The target is a Halobacterial output domain-containing protein from Streptomyces, possibly a single domain of it.

Target sequence: MIHSDVTIRYSAATNEVDVSGSAVALEGLGNALLQDDTEVATSQGSDPSPYSAYLSGVRLRLLQDGMVLVAVDEGQGVLTFTGSEESMTVLADNIRDLGREGDAGDHLHIEHHEDHFYLAESPISLVVSRDDG

Starting nanobody, numbered sequentially along the chain: QWQLVESGGGLVQAGGSLRLSCTASGFSRRISYMGWYRQTAGNEREWVAFIQRSGIAIYADSVKGRFTISRDNAKNTVYLQMNSLKPEDTAVYYCAAQELGSTWNSWGQGTPVTVSS

Folding the sequences together gives this model.
Amino acid sequence: MIHSDVTIRYSAATNEVDVSGSAVALEGLGNALLQDDTEVATSQGSDPSPYSAYLSGVRLRLLQDGMVLVAVDEGQGVLTFTGSEESMTVLADNIRDLGREGDAGDHLHIEHHEDHFYLAESPISLVVSRDDG
Amino acid sequence: QWQLVESGGGLVQAGGSLRLSCTASGFSRRISYMGWYRQTAGNEREWVAFIQRSGIAIYADSVKGRFTISRDNAKNTVYLQMNSLKPEDTAVYYCAAQELGSTWNSWGQGTPVTVSS
């Protein structure tokens, strides 16, 4: 079990997820997502507002092909990424780059749009936020 | 007032090569990824190749092994080396880039590529 100091907040009413962390935490999360069939436990705070709840972690499942599907497993309370190793590597690298090269307050939208090259149409709208405290 | 300026398109015989380039300017934040889409007459636009700031690249299946994307971060310039061109590669090629924090790609005006048999 891998641990990351990121927090993940979820609102089922809007299907929105925020993954928030420091430079080090985001870089660590991105590195963990490059490993096959990884589960990452994440931190929880005391107040998820303006979201509804904290999620407890991230689960990654690699497929032979396909773009990354972003979803929430509500029964397990985890954020899930499912897709090919190639597409998952792009996702992981974007998260690492925000940690390594971003500034405090920067954010990264991980949301499908038409003509997307690595994300599949997904039920979840995801933002990754750089929050150095 | 960001701007993407493409160059390098033209007419080439099948089996030939072209090198496209695209330079980004006027953006206010760091550019996370850059790449290329193409559009043939009467069809939807399709992605071709993209490259991350780190140098990690991804290619559409139809161009793997024939096209190579590269990037110069200091110049905010992306290049597409297109080898072993086929008539089905005939399209308008659009440079695309995404600024950090944006939900939408920025687009160039397009550079036409025609591959004759």

All structures and outcomes here are computational predictions, and none has been tested experimentally.

The first candidate, Q52→H + N105→H, ranks far lower than the starting nanobody, which serves as the reference. In CDR2, Q52 hydrogen-bonds to target N94, whereas H52 lies against target D93 and D97 and bonds to the latter. The pose shifts, and binder S54 loses its bond to D93. In CDR3, position 105 gives up only a marginal contact with target H113, so H52 is the likelier cause.

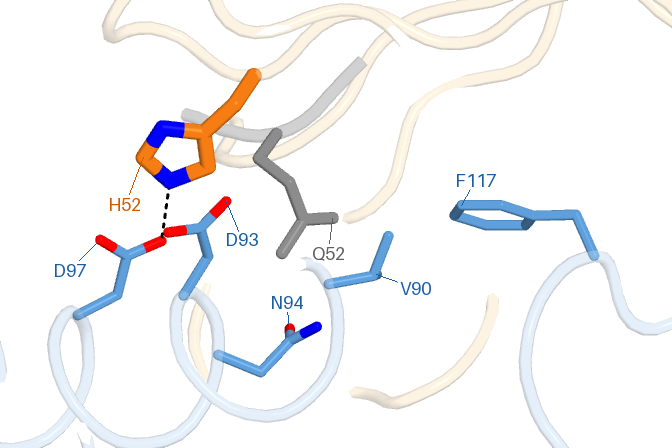
Q52→H near target D93, N94 and D97, with the old side chain gray, the new one orange and target residues blue. These views use one predicted model apiece and draw its polar contacts as dashes; a bond that most other predictions lack is treated as absent in the text.

R29→H + I56→Y is predicted to be neutral, and the reference stays. CDR1 loses the salt bridge from R29 to target D106, while the larger Y56 in CDR2 rests on target T89 and V90 instead of T89 and D93. Either the salt bridge contributes little or the tyrosine makes up for it.

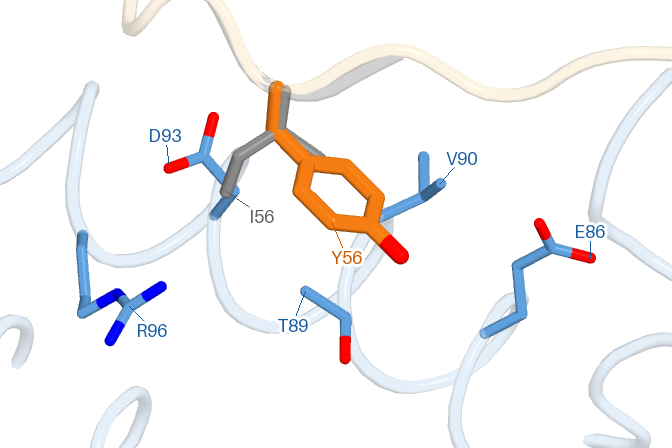
I56→Y beside target T89, V90 and D93.

R29→Y + Y33→E, both in CDR1, is predicted to be strongly deleterious. No reliable pose emerges, so only the old contacts can be read: R29 pairs with target D106, and Y33 leans on target F117. Since the previous candidate tolerates losing R29, suspicion falls on E33, which replaces an aromatic contact with a negative charge facing an acidic target.

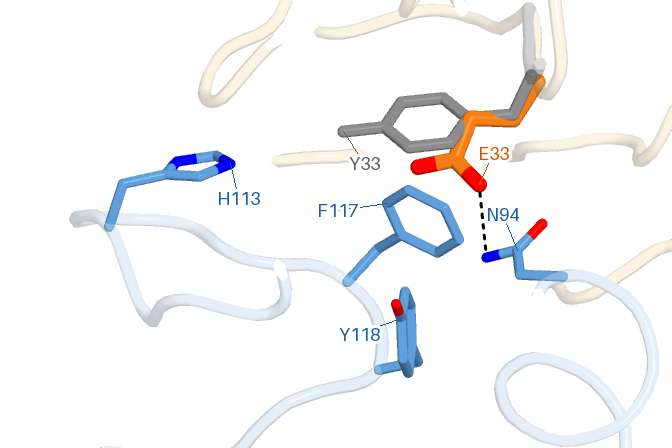
Y33→E with target N94, H113, F117 and Y118.

With F50→Y + Y59→N in CDR2, the candidate ranks far lower and cannot be placed on the target with confidence. In the reference, F50 sits against target F117 and Y59 only grazes target E86. An added hydroxyl may be costly in the nonpolar contact with F117, although losing Y59 could also unsettle the nanobody itself.

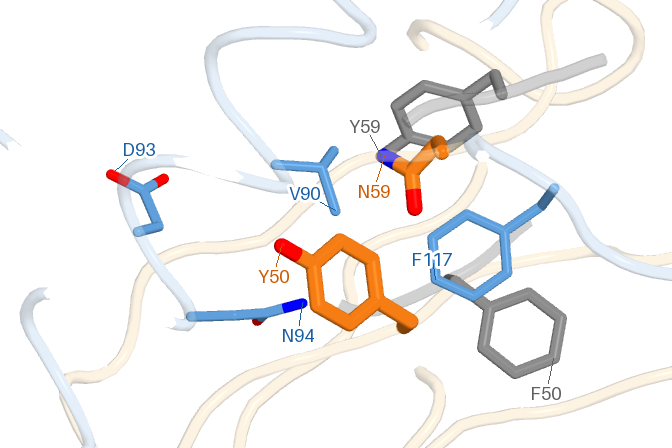
F50→Y + Y59→N, shown with target V90, D93, N94 and F117.

S54→Y + W104→S also ranks far below the reference, and its binding mode is uncertain. The small S54 in CDR2 hydrogen-bonds to target D93, a geometry that tyrosine is unlikely to reproduce. W104 in CDR3 has no consistent target contact but might support its own loop, so either mutation could be responsible.

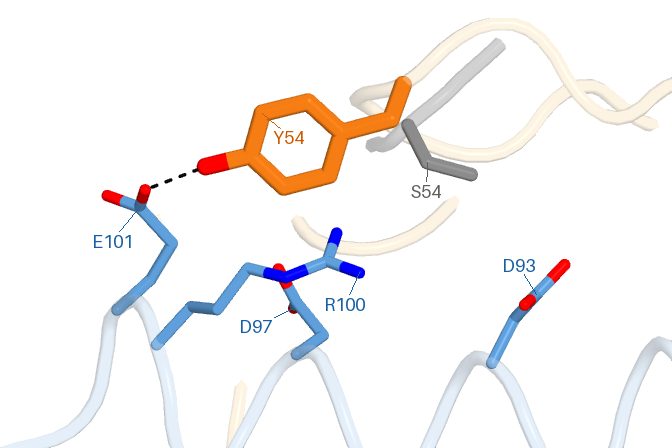
S54→Y near target D93, D97, R100 and E101.

The prediction for R30→Y + F50→Y is strongly deleterious, with no dependable pose. The mutations remove the CDR1 arginine that bonds to the backbone of target E101 and alter the ring that meets target F117. Both candidates carrying Y50 fare badly, which casts suspicion on its hydroxyl without isolating it.

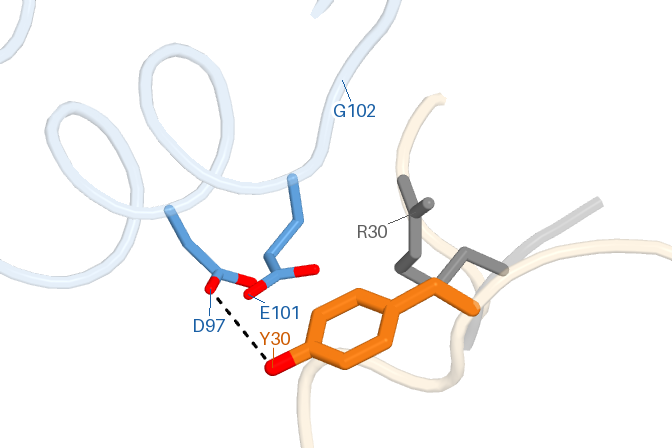
R30→Y beside target D97, E101 and G102.

S54→N + Y59→H ranks far lower, leaving the starting design as the reference. The contacts at stake are the hydrogen bond from S54 to target D93 and the faint touch of Y59 on target E86. The new complex is too uncertain to interpret. Even a modest polar replacement may fit poorly at 54, but position 59 has also changed in an earlier poor candidate.

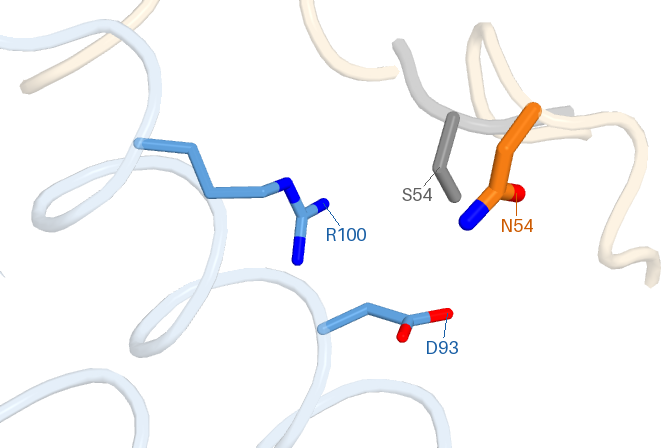
S54→N with target D93 and R100.

G101→N + T103→R, in CDR3, is predicted to be beneficial and becomes the reference. G101 uses its backbone to bond to H107 and H109 on a target strand. N101 keeps the backbone pairing with H107 and adds side-chain hydrogen bonds to target D106 and H107. R103 lies against H109, as the threonine does, and also reaches target E111 to form a salt bridge. Both plausibly help by adding polar partners along the strand, though their shares cannot be separated.

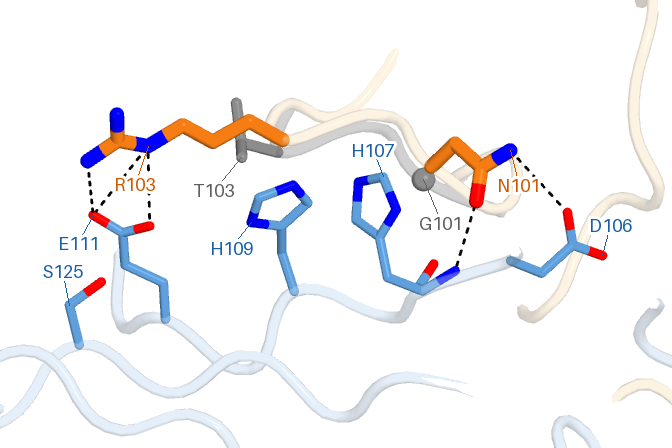
G101→N + T103→R along target D106, H107, H109 and E111.

Against this new reference, R29→G + N101→R ranks about level and is not kept. G29 gives up salt bridges to target D103 and D106, while R101 makes its own to D106 and preserves the backbone pairing with target H107. One arginine may be standing in for the other at this acidic patch.

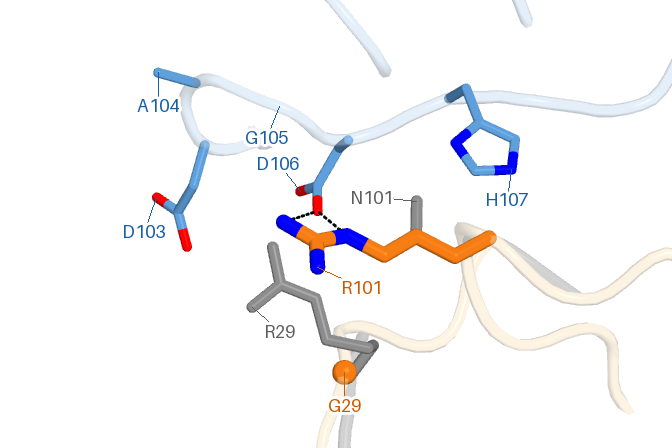
R29→G + N101→R around target D103, D106 and H107.

I58→V + Q98→L ranks higher, and both mutations are carried forward. The shorter V58 in CDR2 still meets target E86 and F117 but no longer V90. Binder L98 in CDR3, like the glutamine before it, only brushes target L108 and H109. Elsewhere, binder S32 gains a hydrogen bond to target N94, and binder K64 loses its salt bridge to E86. These contacts do not clearly explain the gain.

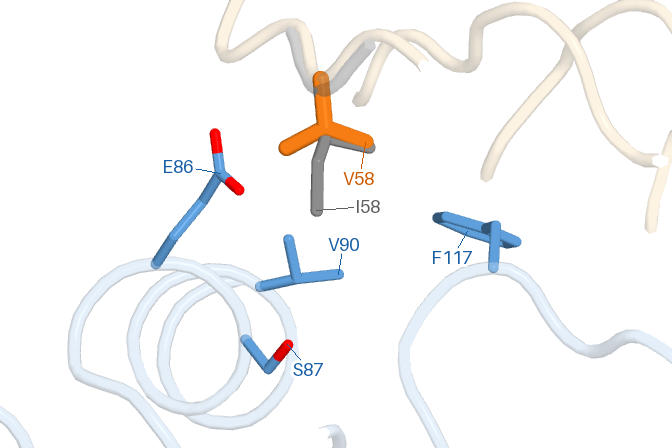
I58→V among target E86, S87, V90 and F117.

S32→I + I56→Y leaves the ranking essentially unchanged, so the reference holds. In CDR1, I32 trades the hydrogen bond to target N94 for simple packing, and Y56 again covers target T89 and V90. Binder R30 gains a salt bridge to target D97 as binder R53 loses contact with it. Tyrosine at 56 now appears tolerated in two backgrounds.

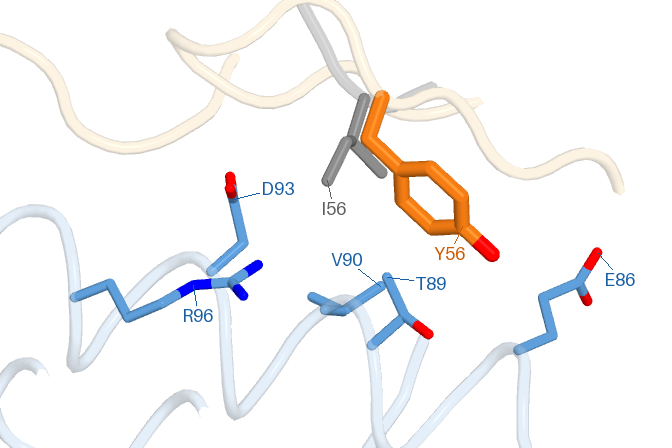
I56→Y alongside target T89, V90 and D93.

S54→R + L100→D is predicted to be strongly deleterious. R54 loses the hydrogen bond to target D93 and brings a positive charge close to target R100. In CDR3, binder L100 rests on target L98 and L108, whereas D100 finds no lasting partner. Charge repulsion and the loss of a hydrophobic contact are both credible causes.

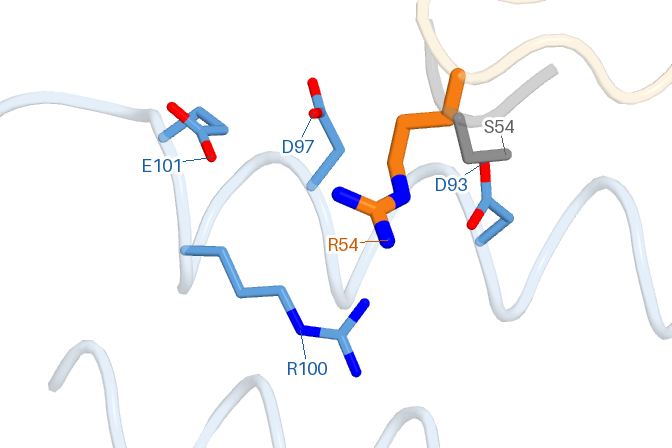
S54→R near target D93, D97 and R100.

R30→L + R53→Y comes out neutral and is not adopted. L30 still touches target E101 but cannot keep the arginine's salt bridge or hydrogen bond there. In CDR2, Y53 lies on E101, whereas R53 lies on target D97. Neither positive charge seems essential, perhaps because new packing compensates, including binder V58 against target V90.

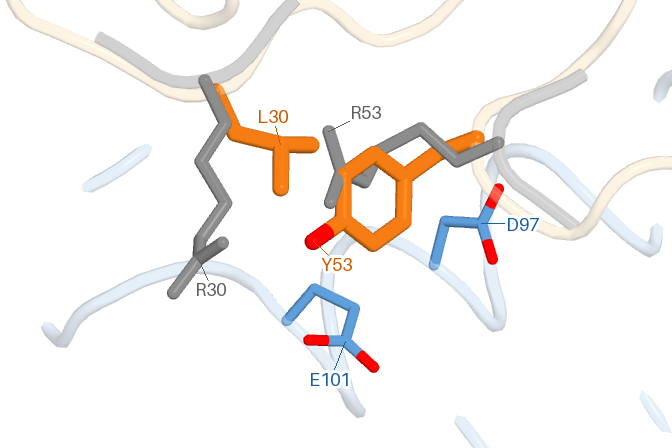
R30→L + R53→Y with target D97 and E101.

The candidate with F50→L + R53→K ranks lower. L50 still reaches target F117, but K53 makes no stable contact in place of the arginine's with target D97. Framework Y37 also stops packing against target D115. Because the previous candidate tolerates replacing R53, a poorer fit of leucine against F117 is a reasonable inference, though the disengaged lysine may contribute.

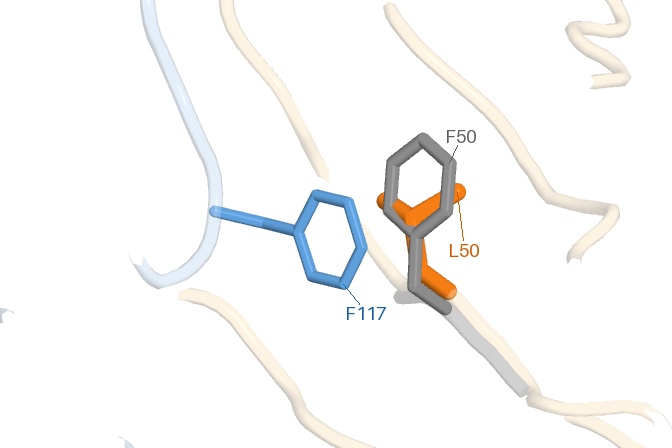
F50→L next to target F117.

Y33→I + N101→Q is predicted to be deleterious. I33 maintains contact with target F117, but without an aromatic ring. The longer Q101 still bonds to target H107, yet loses the backbone-to-backbone pairing with it and the hydrogen bond to target D106. That pairing survives with glycine, asparagine and arginine, so its loss may matter, as may the missing ring at 33.

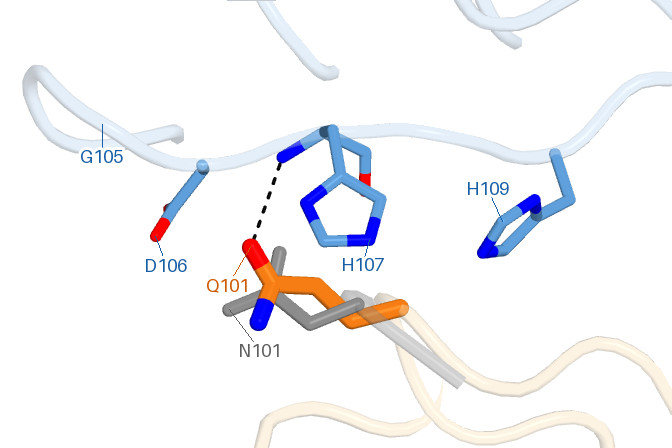
N101→Q along target D106, H107 and H109.

V58→K + L100→V ranks on a par with the reference, which is retained. K58 preserves the contacts with target E86 and F117, adds one with target S87 and bonds to the F117 backbone. The smaller V100 leaves target L98 and L108 and touches target D106, while binder K64 regains its salt bridge to E86. Gains around 58 may offset losses in CDR3.

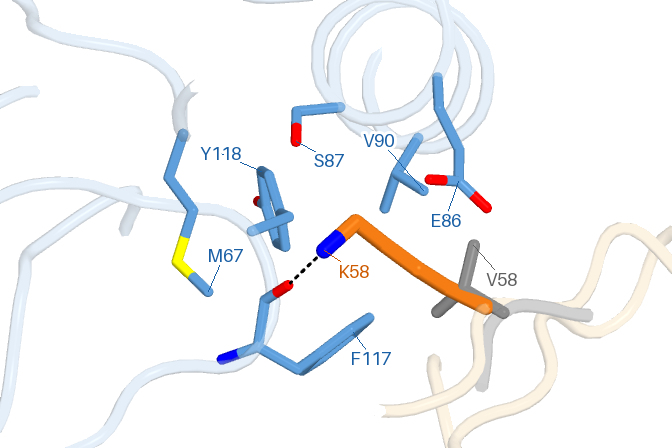
V58→K among target E86, S87, V90 and F117.

For V58→N + R103→N, the predicted effect is strongly deleterious. N58 hydrogen-bonds to target E86 but no longer packs against it or target F117. N103 stays on target H109 and loses the salt bridge to target E111. Isoleucine, valine and lysine at 58 all offer F117 a hydrocarbon surface, so losing that surface, the salt bridge or both could explain the drop.

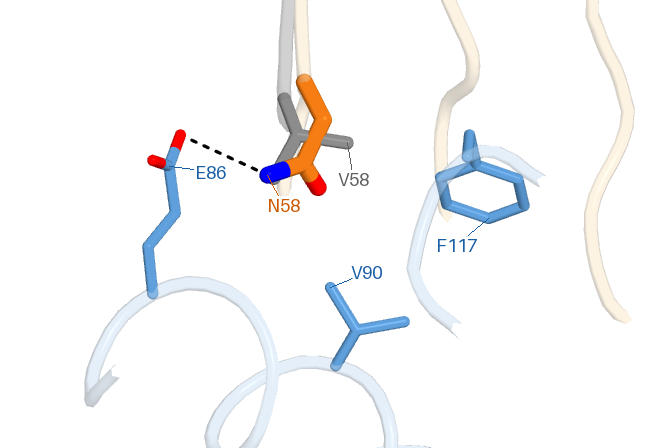
V58→N with target E86, V90 and F117.

The best design overall carries I58→V + Q98→L + G101→N + T103→R. It ranks far higher than the start, and its interface is predicted with confidence.

Final sequence: QWQLVESGGGLVQAGGSLRLSCTASGFSRRISYMGWYRQTAGNEREWVAFIQRSGIAVYADSVKGRFTISRDNAKNTVYLQMNSLKPEDTAVYYCAALELNSRWNSWGQGTPVTVSS

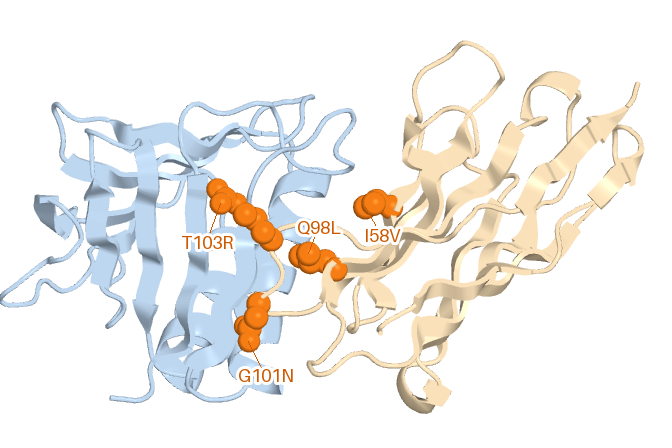
The whole final complex, with the target pale blue, the binder pale orange and the side chains that differ from the start as orange spheres.

The predictions favor a binder that surrounds target F117 with aromatic and nonpolar surface, supplied here by Y33, W47, F50 and V58. Every candidate that changes Y33 or F50 ranks lower, while position 58 accepts several side chains that keep touching F117. Along the target strand, the favored CDR3 pairs its backbone with target H107, offers asparagine at 101 to target D106 and H107, and extends arginine from 103 to target E111. A hydrophobic residue suits binder position 100. Against the target helix, binder Q52 and the small S54 are favored as hydrogen-bond partners for D93 and N94.

Binder positions 29, 30, 32, 53 and 56 appear more permissive, since each changes in at least one neutral candidate. The predictions argue against acidic residues at 33 or 100, tyrosine or leucine at 50, histidine at 52, larger side chains at 54, and asparagine at both 58 and 103. All mutations here come in pairs, so these preferences at single positions remain inferences.